# What does bacterial glucose 1-dehydrogenase ask of a nanobody?

Target, bacterial glucose 1-dehydrogenase: MVLKDKVAVVTGASSGMGYVIAAEYAKEGAKVLAVARRAERLENLVKETEGYAGKVVAYAADLSNMDAAEKIIDEAVRQFGKVDILVNNAGIMDDFSPVGQFKNEMLDKIMKVNVNAPFYSSRRAIEAFEKQGSGGSIINIASVAGLYGGRGGAVYVASKHAIVGLTKNTAFHYRDKNIRCNAICPGGIETEVGAGEFMKNVNAEAAQEMYKGIGTMPRQGKSEEIASVALFLASDAASYISGQAIAVDGGWTSY

Binder, the starting nanobody: EVQLVESGGGLVQPGGSLRLSCAASGRTENLLQVGWFRQAPGKGRELVASIVIILFILYYPDSVEGRFTISRDNAKRMVYLQMNSLRAEDTAVYYCAARLLSDTKSDFRYWGQGTQVTVSS

Co-folded model of the target and the binder:
Amino acid sequence: MVLKDKVAVVTGASSGMGYVIAAEYAKEGAKVLAVARRAERLENLVKETEGYAGKVVAYAADLSNMDAAEKIIDEAVRQFGKVDILVNNAGIMDDFSPVGQFKNEMLDKIMKVNVNAPFYSSRRAIEAFEKQGSGGSIINIASVAGLYGGRGGAVYVASKHAIVGLTKNTAFHYRDKNIRCNAICPGGIETEVGAGEFMKNVNAEAAQEMYKGIGTMPRQGKSEEIASVALFLASDAASYISGQAIAVDGGWTSY
Amino acid sequence: EVQLVESGGGLVQPGGSLRLSCAASGRTENLLQVGWFRQAPGKGRELVASIVIILFILYYPDSVEGRFTISRDNAKRMVYLQMNSLRAEDTAVYYCAARLLSDTKSDFRYWGQGTQVTVSS
Repeated sequence: MVLKDKVAVVTGASSGMGYVIAAEYAKEGAKVLAVARRAERLENLVKETEGYAGKVVAYAADLSNMDAAEKIIDEAVRQFGKVDILVNNAGIMDDFSPVGQFKNEMLDKIMKVNVNAPFYSSRRAIEAFEKQGSGGSIINIASVAGLYGGRGGAVYVASKHAIVGLTKNTAFHYRDKNIRCNAICPGGIETEVGAGEFMKNVNAEAAQEMYKGIGTMPRQGKSEEIASVALFLASDAASYISGQAIAVDGGWTSY
Repeated sequence: EVQLVESGGGLVQPGGSLRLSCAASGRTENLLQVGWFRQAPGKGRELVASIVIILFILYYPDSVEGRFTISRDNAKRMVYLQMNSLRAEDTAVYYCAARLLSDTKSDFRYWGQGTQVTVSS
């Protein structure tokens, strides 16, 4: 059991990558606080993980709220006595719009969910790690849009670059405290998860431009292929890895 | 240049499941986005699922998320809507609709004829 007796908080856990990460962590012995906006959407995860070496506890939080983003850490400490791992996976996509067509409501919502929430959760996690004195690991699910400019709209791309920057800064400042911080930058992942309200009616003109780069994508990845990396980065096998932004995209963006 | 034909509607009891199919024909390589809409009597059309075809990027409103799943089979030129845990309020005519990559300034322009879904005891 790779994560025996570890305590993890996983956001965006009701489906997709977050679901699989939470399930794999519990399978490997972790006690997991699985966070989603509505707790009933976590019922399948809790049921599936019954009898695992670890366990999953559901927790409802709307991470667009600063207090809620901090409270998920406090809840893990309340439930399990500590926190060792934070996976910032919750996020939403924009509608592909370039900067000149971008609406303020969409800008504000994406920044709150994709940047502010993981910032607040990470800040509280760092406070807990330092108080505990036993180190920790933060894993940010960013995107290849956090490494390159043509894989989303203007604010989605900016938000994912911000998370990569936060990852590097946090890793540097806490390097002597046995605290690691890394980003996973997925390519196209086929999941059952809706990508948020702004995908309801995408900007077709912008999609045409993004389409020019799609032809080099070898295939879409699976949530399990991201979860394997998240498990490795949380484990002691990754003890000398910090401050990294790792593309997991099947080679799509390496040219 | 795209034609859409829905099938799979019918009568089902509350809590039941139904799978709708949308067969696309014509120049389907130009599909950008396919959506499932529903319209209950006296109400407007409501989007209940969509997919950005090439990127496999999905959307669901809160009212159906967790119960409805959109999927595709590009080889068969099919888009599906799996509806589980059906409720009386899901009763409506369901439409498949599409946007083409070439139609940069319009909403969903191509529509099927609709298929009736009735959820009742």

The nanobody sits on a patch of the target where helices and loops meet. One part is greasy, with Met93, Phe96, Ala204, Ala207, Met210, Tyr211 and Ile214. Another is a loop, roughly Thr191 to Val202, that exposes much of its own backbone. Charged residues, including Arg37, Arg38, Arg41 and Glu192, lie around them.

The binder's second loop, CDR2, covers much of this surface, with CDR1 and CDR3 beside it. Leu32 and Gln33 belong to CDR1, while Arg99 and Leu101 belong to CDR3. Numbering runs straight along each chain, not in an antibody scheme.

Everything here, structures and outcomes alike, is computed; nothing has been measured. Each mutant is compared with the incumbent, the best design so far, which at first is the starting nanobody.

## 1. Leu58Tyr

Thinking about Leu58Tyr for the binder. Worth it?

Prediction: Not for binding; no change is expected, and the incumbent stays. Leu58, in CDR2, packs on the target's Glu192, while its backbone hydrogen-bonds with the backbone of the target's Ala195. Tyr58 keeps both contacts and adds packing on Thr191. Elsewhere, binder Phe56 and Leu101 each lose a neighbour. The larger aromatic side chain finds more to touch, but perhaps not enough to outweigh those small losses.

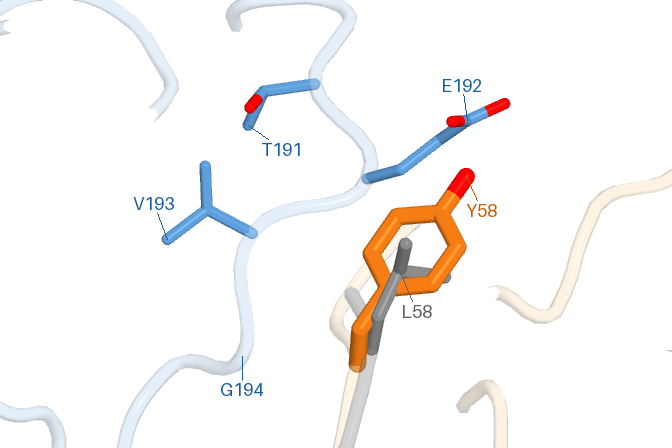
Leu58Tyr beside target residues Thr191, Glu192, Val193 and Gly194, with the old side chain gray, the new one orange and the target's residues blue. These views use one predicted model apiece and draw its polar contacts as dashes; the discussion ignores those that don't recur across predictions.

## 2. Asp107His

Is it correct to say that the Asp107His mutant outperforms the incumbent in binding the target?

Prediction: Incorrect; performance is expected to be on par, so the incumbent stays. Asp107 lies late in CDR3 and has no lasting contact with the target. His107 has none either. The replacement exchanges a negative charge for an aromatic ring, but with no partner in reach, the change in chemistry probably has little to act on.

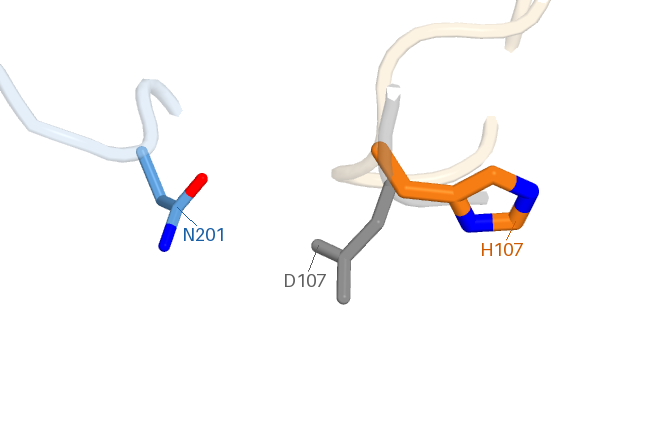
Asp107His, shown with target residue Asn201.

## 3. Val52Leu with Phe56Leu

Do Val52Leu and Phe56Leu, made together, confer improved recognition of the target?

Prediction: No; recognition is expected to be unaffected, and neither replacement is kept. Both positions are in CDR2. Val52 only grazes the target's Val202, whereas the longer Leu52 packs on both Phe96 and Val202. Phe56 packs on the target's Glu190, but Leu56 has just a slight touch on Gln220. A gain at one position may be offsetting a loss at the other, though the pair cannot show this.

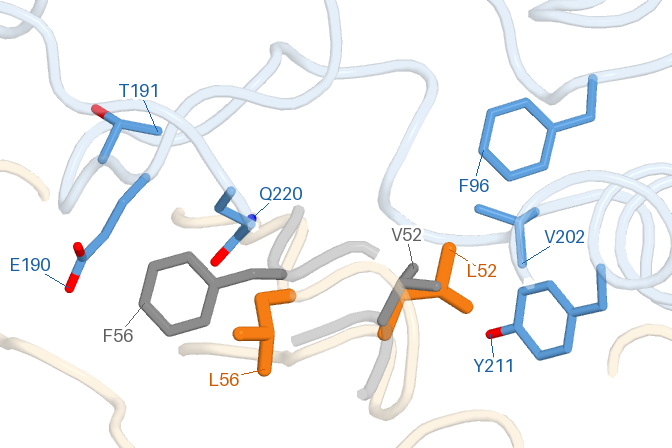
Val52Leu and Phe56Leu among target residues Phe96, Glu190, Thr191, Val202, Tyr211 and Gln220.

## 4. Ser50Asn with Ile57Met

Thinking about Ser50Asn plus Ile57Met for the binder. Worth it?

Prediction: Probably, yes. A plain gain in binding is predicted, and the mutant becomes the new incumbent. Ser50, in CDR2, merely brushes the target's Met199 and Lys200. Asn50 reaches further, and its side chain hydrogen-bonds to the backbone of Met199. Ile57, also in CDR2, packs on Met93 and Met199; Met57 keeps Met199 and takes up Ala195 in place of Met93.

Nearby, binder Gln33 gains a hydrogen bond to the backbone of Val202. The added polar contacts with the target's exposed backbone may account for the gain, but the two replacements came together and their shares are unknown.

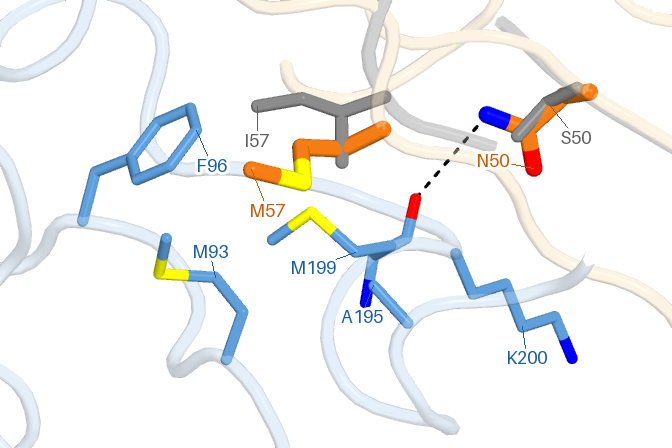
Ser50Asn and Ile57Met near target residues Met93, Phe96, Ala195, Met199 and Lys200.

## 5. Gln33Ile with Arg99Leu

Is it correct to say that the mutant with Gln33Ile and Arg99Leu outperforms the incumbent in binding the target?

Prediction: Incorrect; it is expected to underperform, plainly, and the incumbent stays. The side chain of Gln33, in CDR1, hydrogen-bonds to the backbone of the target's Met199, Lys200 and Val202, and also packs on Val202. Ile33 keeps only the packing. In CDR3, Arg99 hydrogen-bonds to Asn201 and to the backbone of Val202, while Leu99 packs on Ala204 instead.

Hydrocarbon side chains cannot make these hydrogen bonds, which probably explains the drop. Which of the two losses matters more is left open.

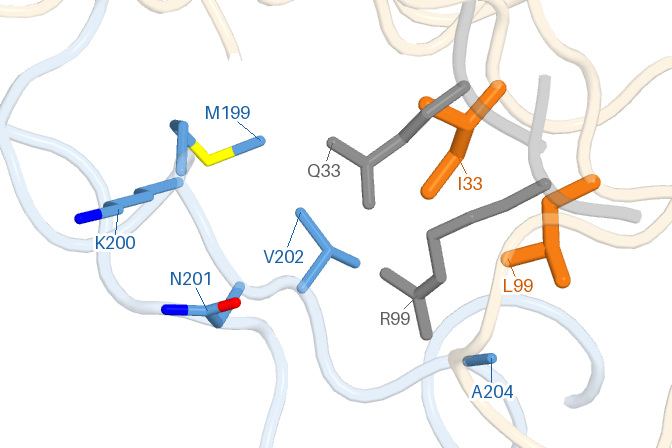
Gln33Ile and Arg99Leu facing target residues Met199, Lys200, Asn201, Val202 and Ala204.

## 6. Leu101Phe with Ser106Gly

Do Leu101Phe and Ser106Gly, made together, confer improved recognition of the target?

Prediction: Yes, recognition is expected to improve, and this mutant becomes the incumbent. Both positions are in CDR3. Leu101 packs on the target's Ala207, Gln208 and Tyr211, and its backbone hydrogen-bonds to Gln208. Phe101 packs on the same three residues without that hydrogen bond. The backbone of Ser106 hydrogen-bonds to Asn201, while Gly106 hardly meets it.

On contacts alone, the mutant seems to lose more than it gains, so they do not explain the result. One possibility is that the aromatic ring offers a broader apolar face to the same neighbours. The pair cannot show which replacement helps.

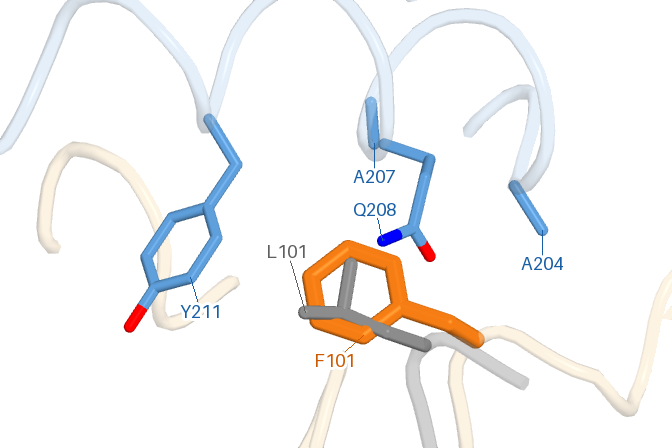
Leu101Phe against target residues Ala204, Ala207, Gln208 and Tyr211.

## 7. Leu32Lys with Thr104Ser

Thinking about Leu32Lys plus Thr104Ser for the binder. Worth it?

Prediction: Probably not; binding is predicted to fall, and by a large margin. The incumbent stays. Leu32, in CDR1, packs on the target's Val202 and Ala204, both apolar. Lys32 makes no lasting contact with the target at all. In CDR3, Thr104 packs on Glu205, while Ser104 only grazes Ala204.

A charged side chain is a poor match for an apolar patch, which may be much of the problem, although the change at Thr104 came with it.

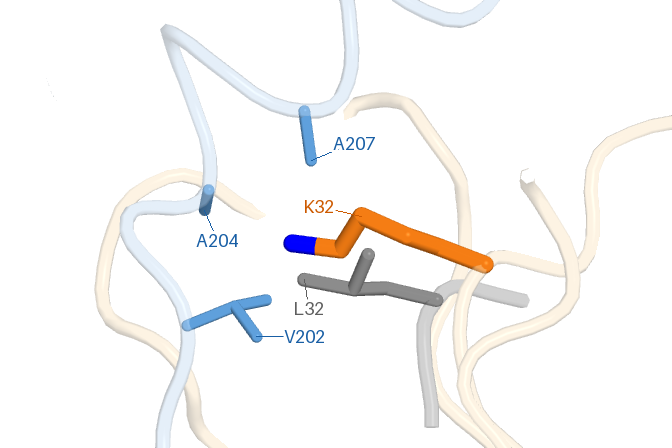
Leu32Lys near target residues Val202, Ala204 and Ala207.

## 8. Asn50Arg with Thr104Val

Is it correct to say that the mutant with Asn50Arg and Thr104Val outperforms the incumbent in binding the target?

Prediction: Incorrect; it is expected to underperform heavily, and the incumbent stays. Asn50 hydrogen-bonds through its side chain to the backbone of the target's Met199, and Thr104 packs on Glu205. For Arg50 and Val104, the model does not settle on a reliable placement, so there are no new contacts to interpret.

Arginine is much longer than asparagine and carries a charge, so it may not fit where Asn50 does. That remains a guess, since Thr104 changed too.

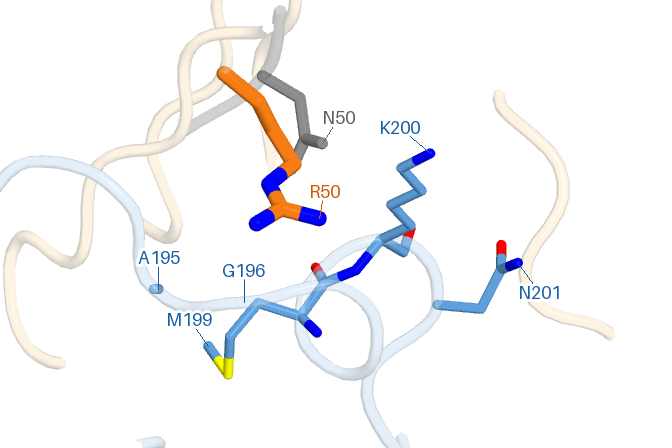
Asn50Arg near target residues Ala195, Gly196, Met199, Lys200 and Asn201.

## 9. Leu32Tyr

Does Leu32Tyr confer improved recognition of the target?

Prediction: No, recognition is expected to worsen greatly, and the incumbent stays. Leu32 packs on the target's Val202 and Ala204. Tyr32 keeps both and adds Ala207, so its own contacts do not explain the fall.

There are changes further off: binder Ile54 loses Phe96 and Met210, and Tyr60 loses its hydrogen bond to the backbone of Glu192. Tyrosine is bulkier than leucine and more polar, and may disturb the surroundings. Here the replacement stands alone, so the predicted loss belongs to it.

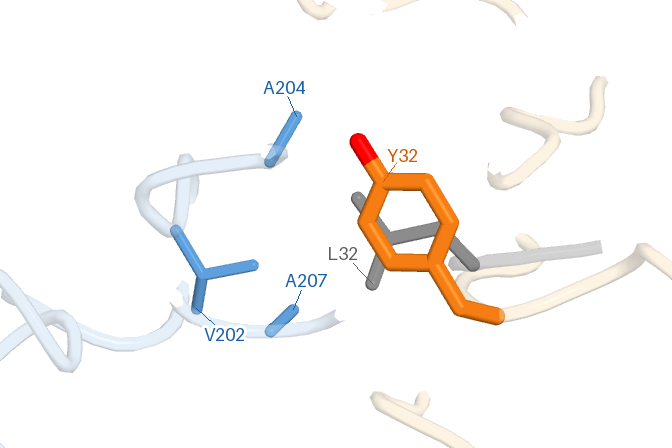
Leu32Tyr against target residues Val202, Ala204 and Ala207.

## 10. Phe56Val

Thinking about Phe56Val for the binder. Worth it?

Prediction: Not for binding; no change is expected, and the incumbent stays. In the incumbent, Phe56 of CDR2 packs on the target's Gln220. Val56 does the same with a smaller apolar side chain. Since the one contact survives the loss of the ring, size and aromaticity probably count for little here.

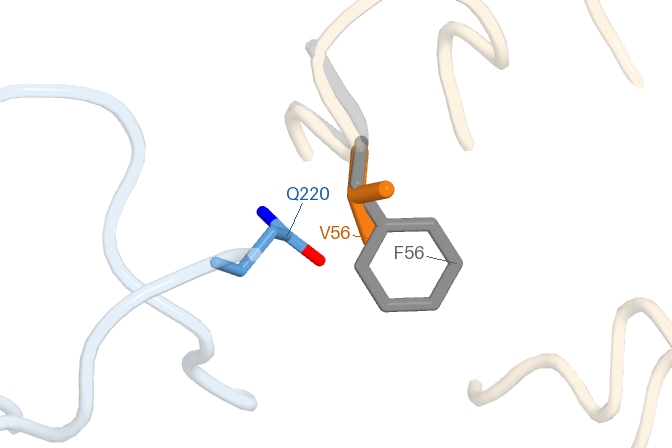
Phe56Val beside target residue Gln220.

## 11. Leu55Ala with Arg99Asn

Is it correct to say that the mutant with Leu55Ala and Arg99Asn outperforms the incumbent in binding the target?

Prediction: Incorrect; it is expected to underperform by a wide margin, and the incumbent stays. Leu55, in CDR2, packs on the target's Ile214, while the much smaller Ala55 packs on Phe96 instead. Arg99 hydrogen-bonds to Asn201 and to the backbone of Val202, but Asn99 makes no lasting contact.

Both replacements shorten the side chain, which probably costs reach at each position. The two effects cannot be told apart.

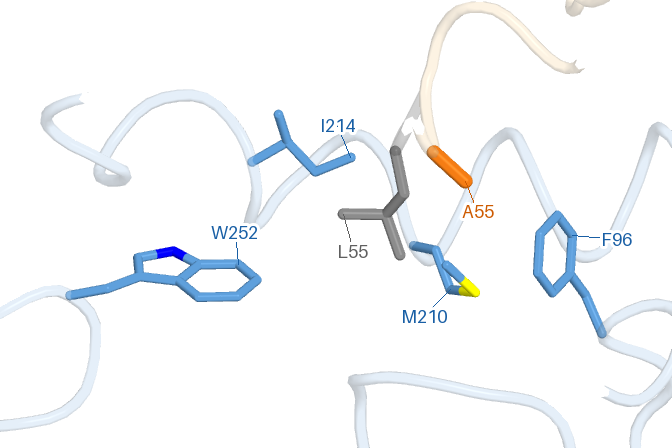
Leu55Ala among target residues Phe96, Met210, Ile214 and Trp252.

## 12. Asn50Glu with Phe56Leu

Do Asn50Glu and Phe56Leu, made together, confer improved recognition of the target?

Prediction: No, recognition is expected to worsen greatly, and the incumbent stays. Asn50 gives up its hydrogen bond to the backbone of the target's Met199, and Glu50 packs on Lys200 instead. Leu56 still packs on Gln220, as Phe56 does. The backbone pairing of binder Leu58 also moves from Ala195 to Glu192.

Glu50 lies beside an oppositely charged lysine, yet this does not appear to make up for the lost hydrogen bond. Position 56 keeps its contact, so suspicion falls on position 50, without proof.

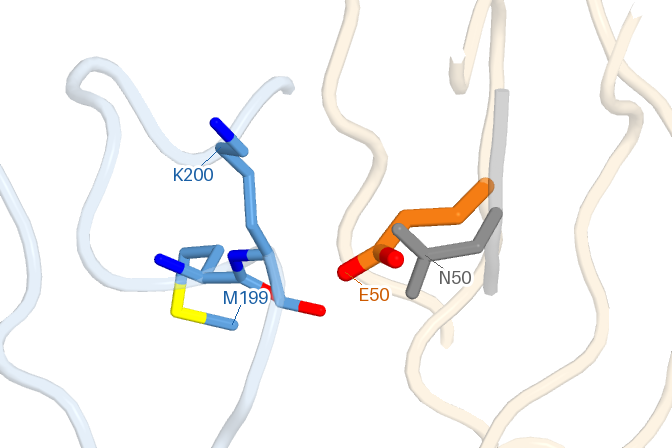
Asn50Glu near target residues Met199 and Lys200.

## 13. Leu58Lys

Thinking about Leu58Lys for the binder. Worth it?

Prediction: Probably, yes. A plain gain in binding is predicted, and the mutant becomes the incumbent. Leu58 packs on the target's Glu192 and Val193, with its backbone paired to Ala195. Lys58 keeps that pairing and the packing on Glu192, and its side chain adds a hydrogen bond to the backbone of Thr191.

A positive charge beside the negative Glu192, together with the new hydrogen bond, plausibly explains the gain. No other replacement was made, so the predicted benefit is this one's own.

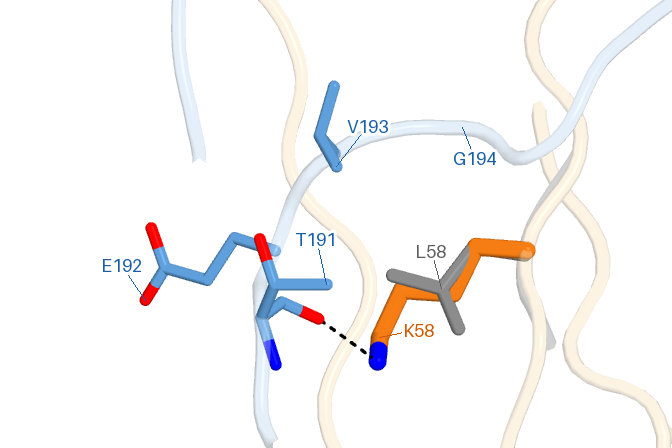
Leu58Lys beside target residues Thr191, Glu192, Val193 and Gly194.

## 14. Leu55His

Is it correct to say that the Leu55His mutant outperforms the incumbent in binding the target?

Prediction: Incorrect; it is expected to underperform, plainly, and the incumbent stays. Leu55 packs on the target's Gly188, Ile214, Met217 and Trp252, and its backbone hydrogen-bonds to Gln220. His55 leaves all of these for Phe96, Ala207, Met210 and Tyr211, with a side-chain hydrogen bond to the backbone of Ala207.

The new set of contacts is no shorter, so number is not the issue. Histidine is more polar than leucine, and may suit these largely apolar surroundings less well.

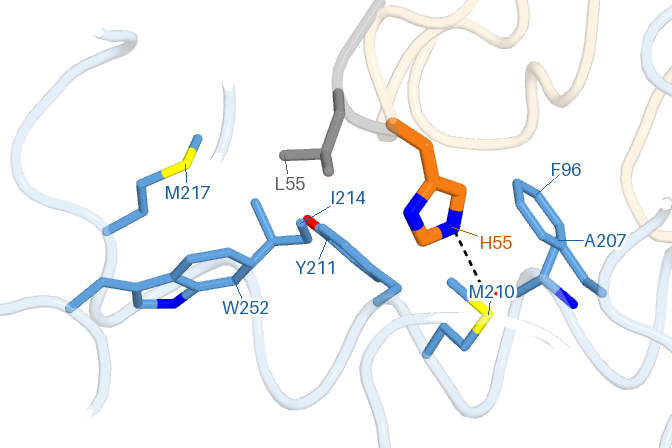
Leu55His among target residues Phe96, Ala207, Met210, Tyr211, Ile214, Met217 and Trp252.

## The design that remains

The overall best is the mutant from the Leu58Lys trial, which carries Ser50Asn, Ile57Met, Leu58Lys, Leu101Phe and Ser106Gly. It is predicted to bind far better than the starting nanobody, and its modelled interface is a confident one.

Final binder: EVQLVESGGGLVQPGGSLRLSCAASGRTENLLQVGWFRQAPGKGRELVANIVIILFMKYYPDSVEGRFTISRDNAKRMVYLQMNSLRAEDTAVYYCAARLFSDTKGDFRYWGQGTQVTVSS

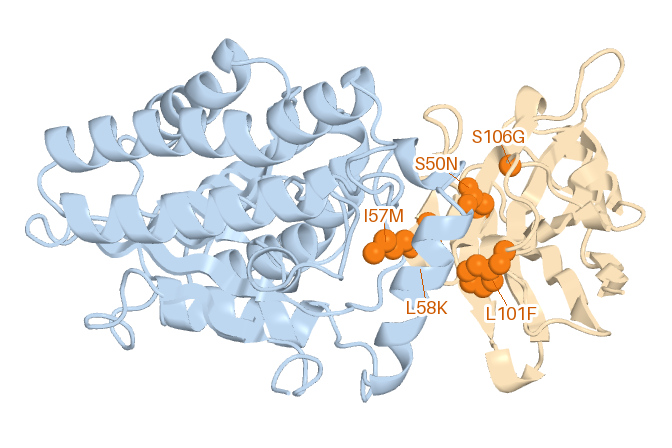
The whole final complex, with the target pale blue, the binder pale orange and the side chains that differ from the start as orange spheres.

## What this target wants from a binder

The predictions favor a binder that is greasy where the target is greasy and polar where its backbone is exposed. At position 32, they favor leucine against Val202 and Ala204: tyrosine alone is costly, and lysine fares badly in a pair. Position 55 also favors leucine, with histidine worse by itself and alanine far worse alongside a change at Arg99. Position 101 accepts phenylalanine against Ala207, Gln208 and Tyr211, though its gain is shared with Ser106Gly.

Facing the target's 199 to 202 stretch, hydrogen-bonding side chains look best: Gln33, Asn50 and Arg99. Every mutant that replaces one of them is predicted to be worse, but always with a second change present, so each position's share stays uncertain. At position 50, long charged side chains of either sign are best avoided.

Position 58 gives the clearest positive lesson: lysine, next to Glu192 and within reach of the Thr191 backbone, is predicted to help, while tyrosine changes nothing. Positions 56 and 107 look tolerant in the replacements tried alone, so they offer room for change but little promise of stronger predicted binding.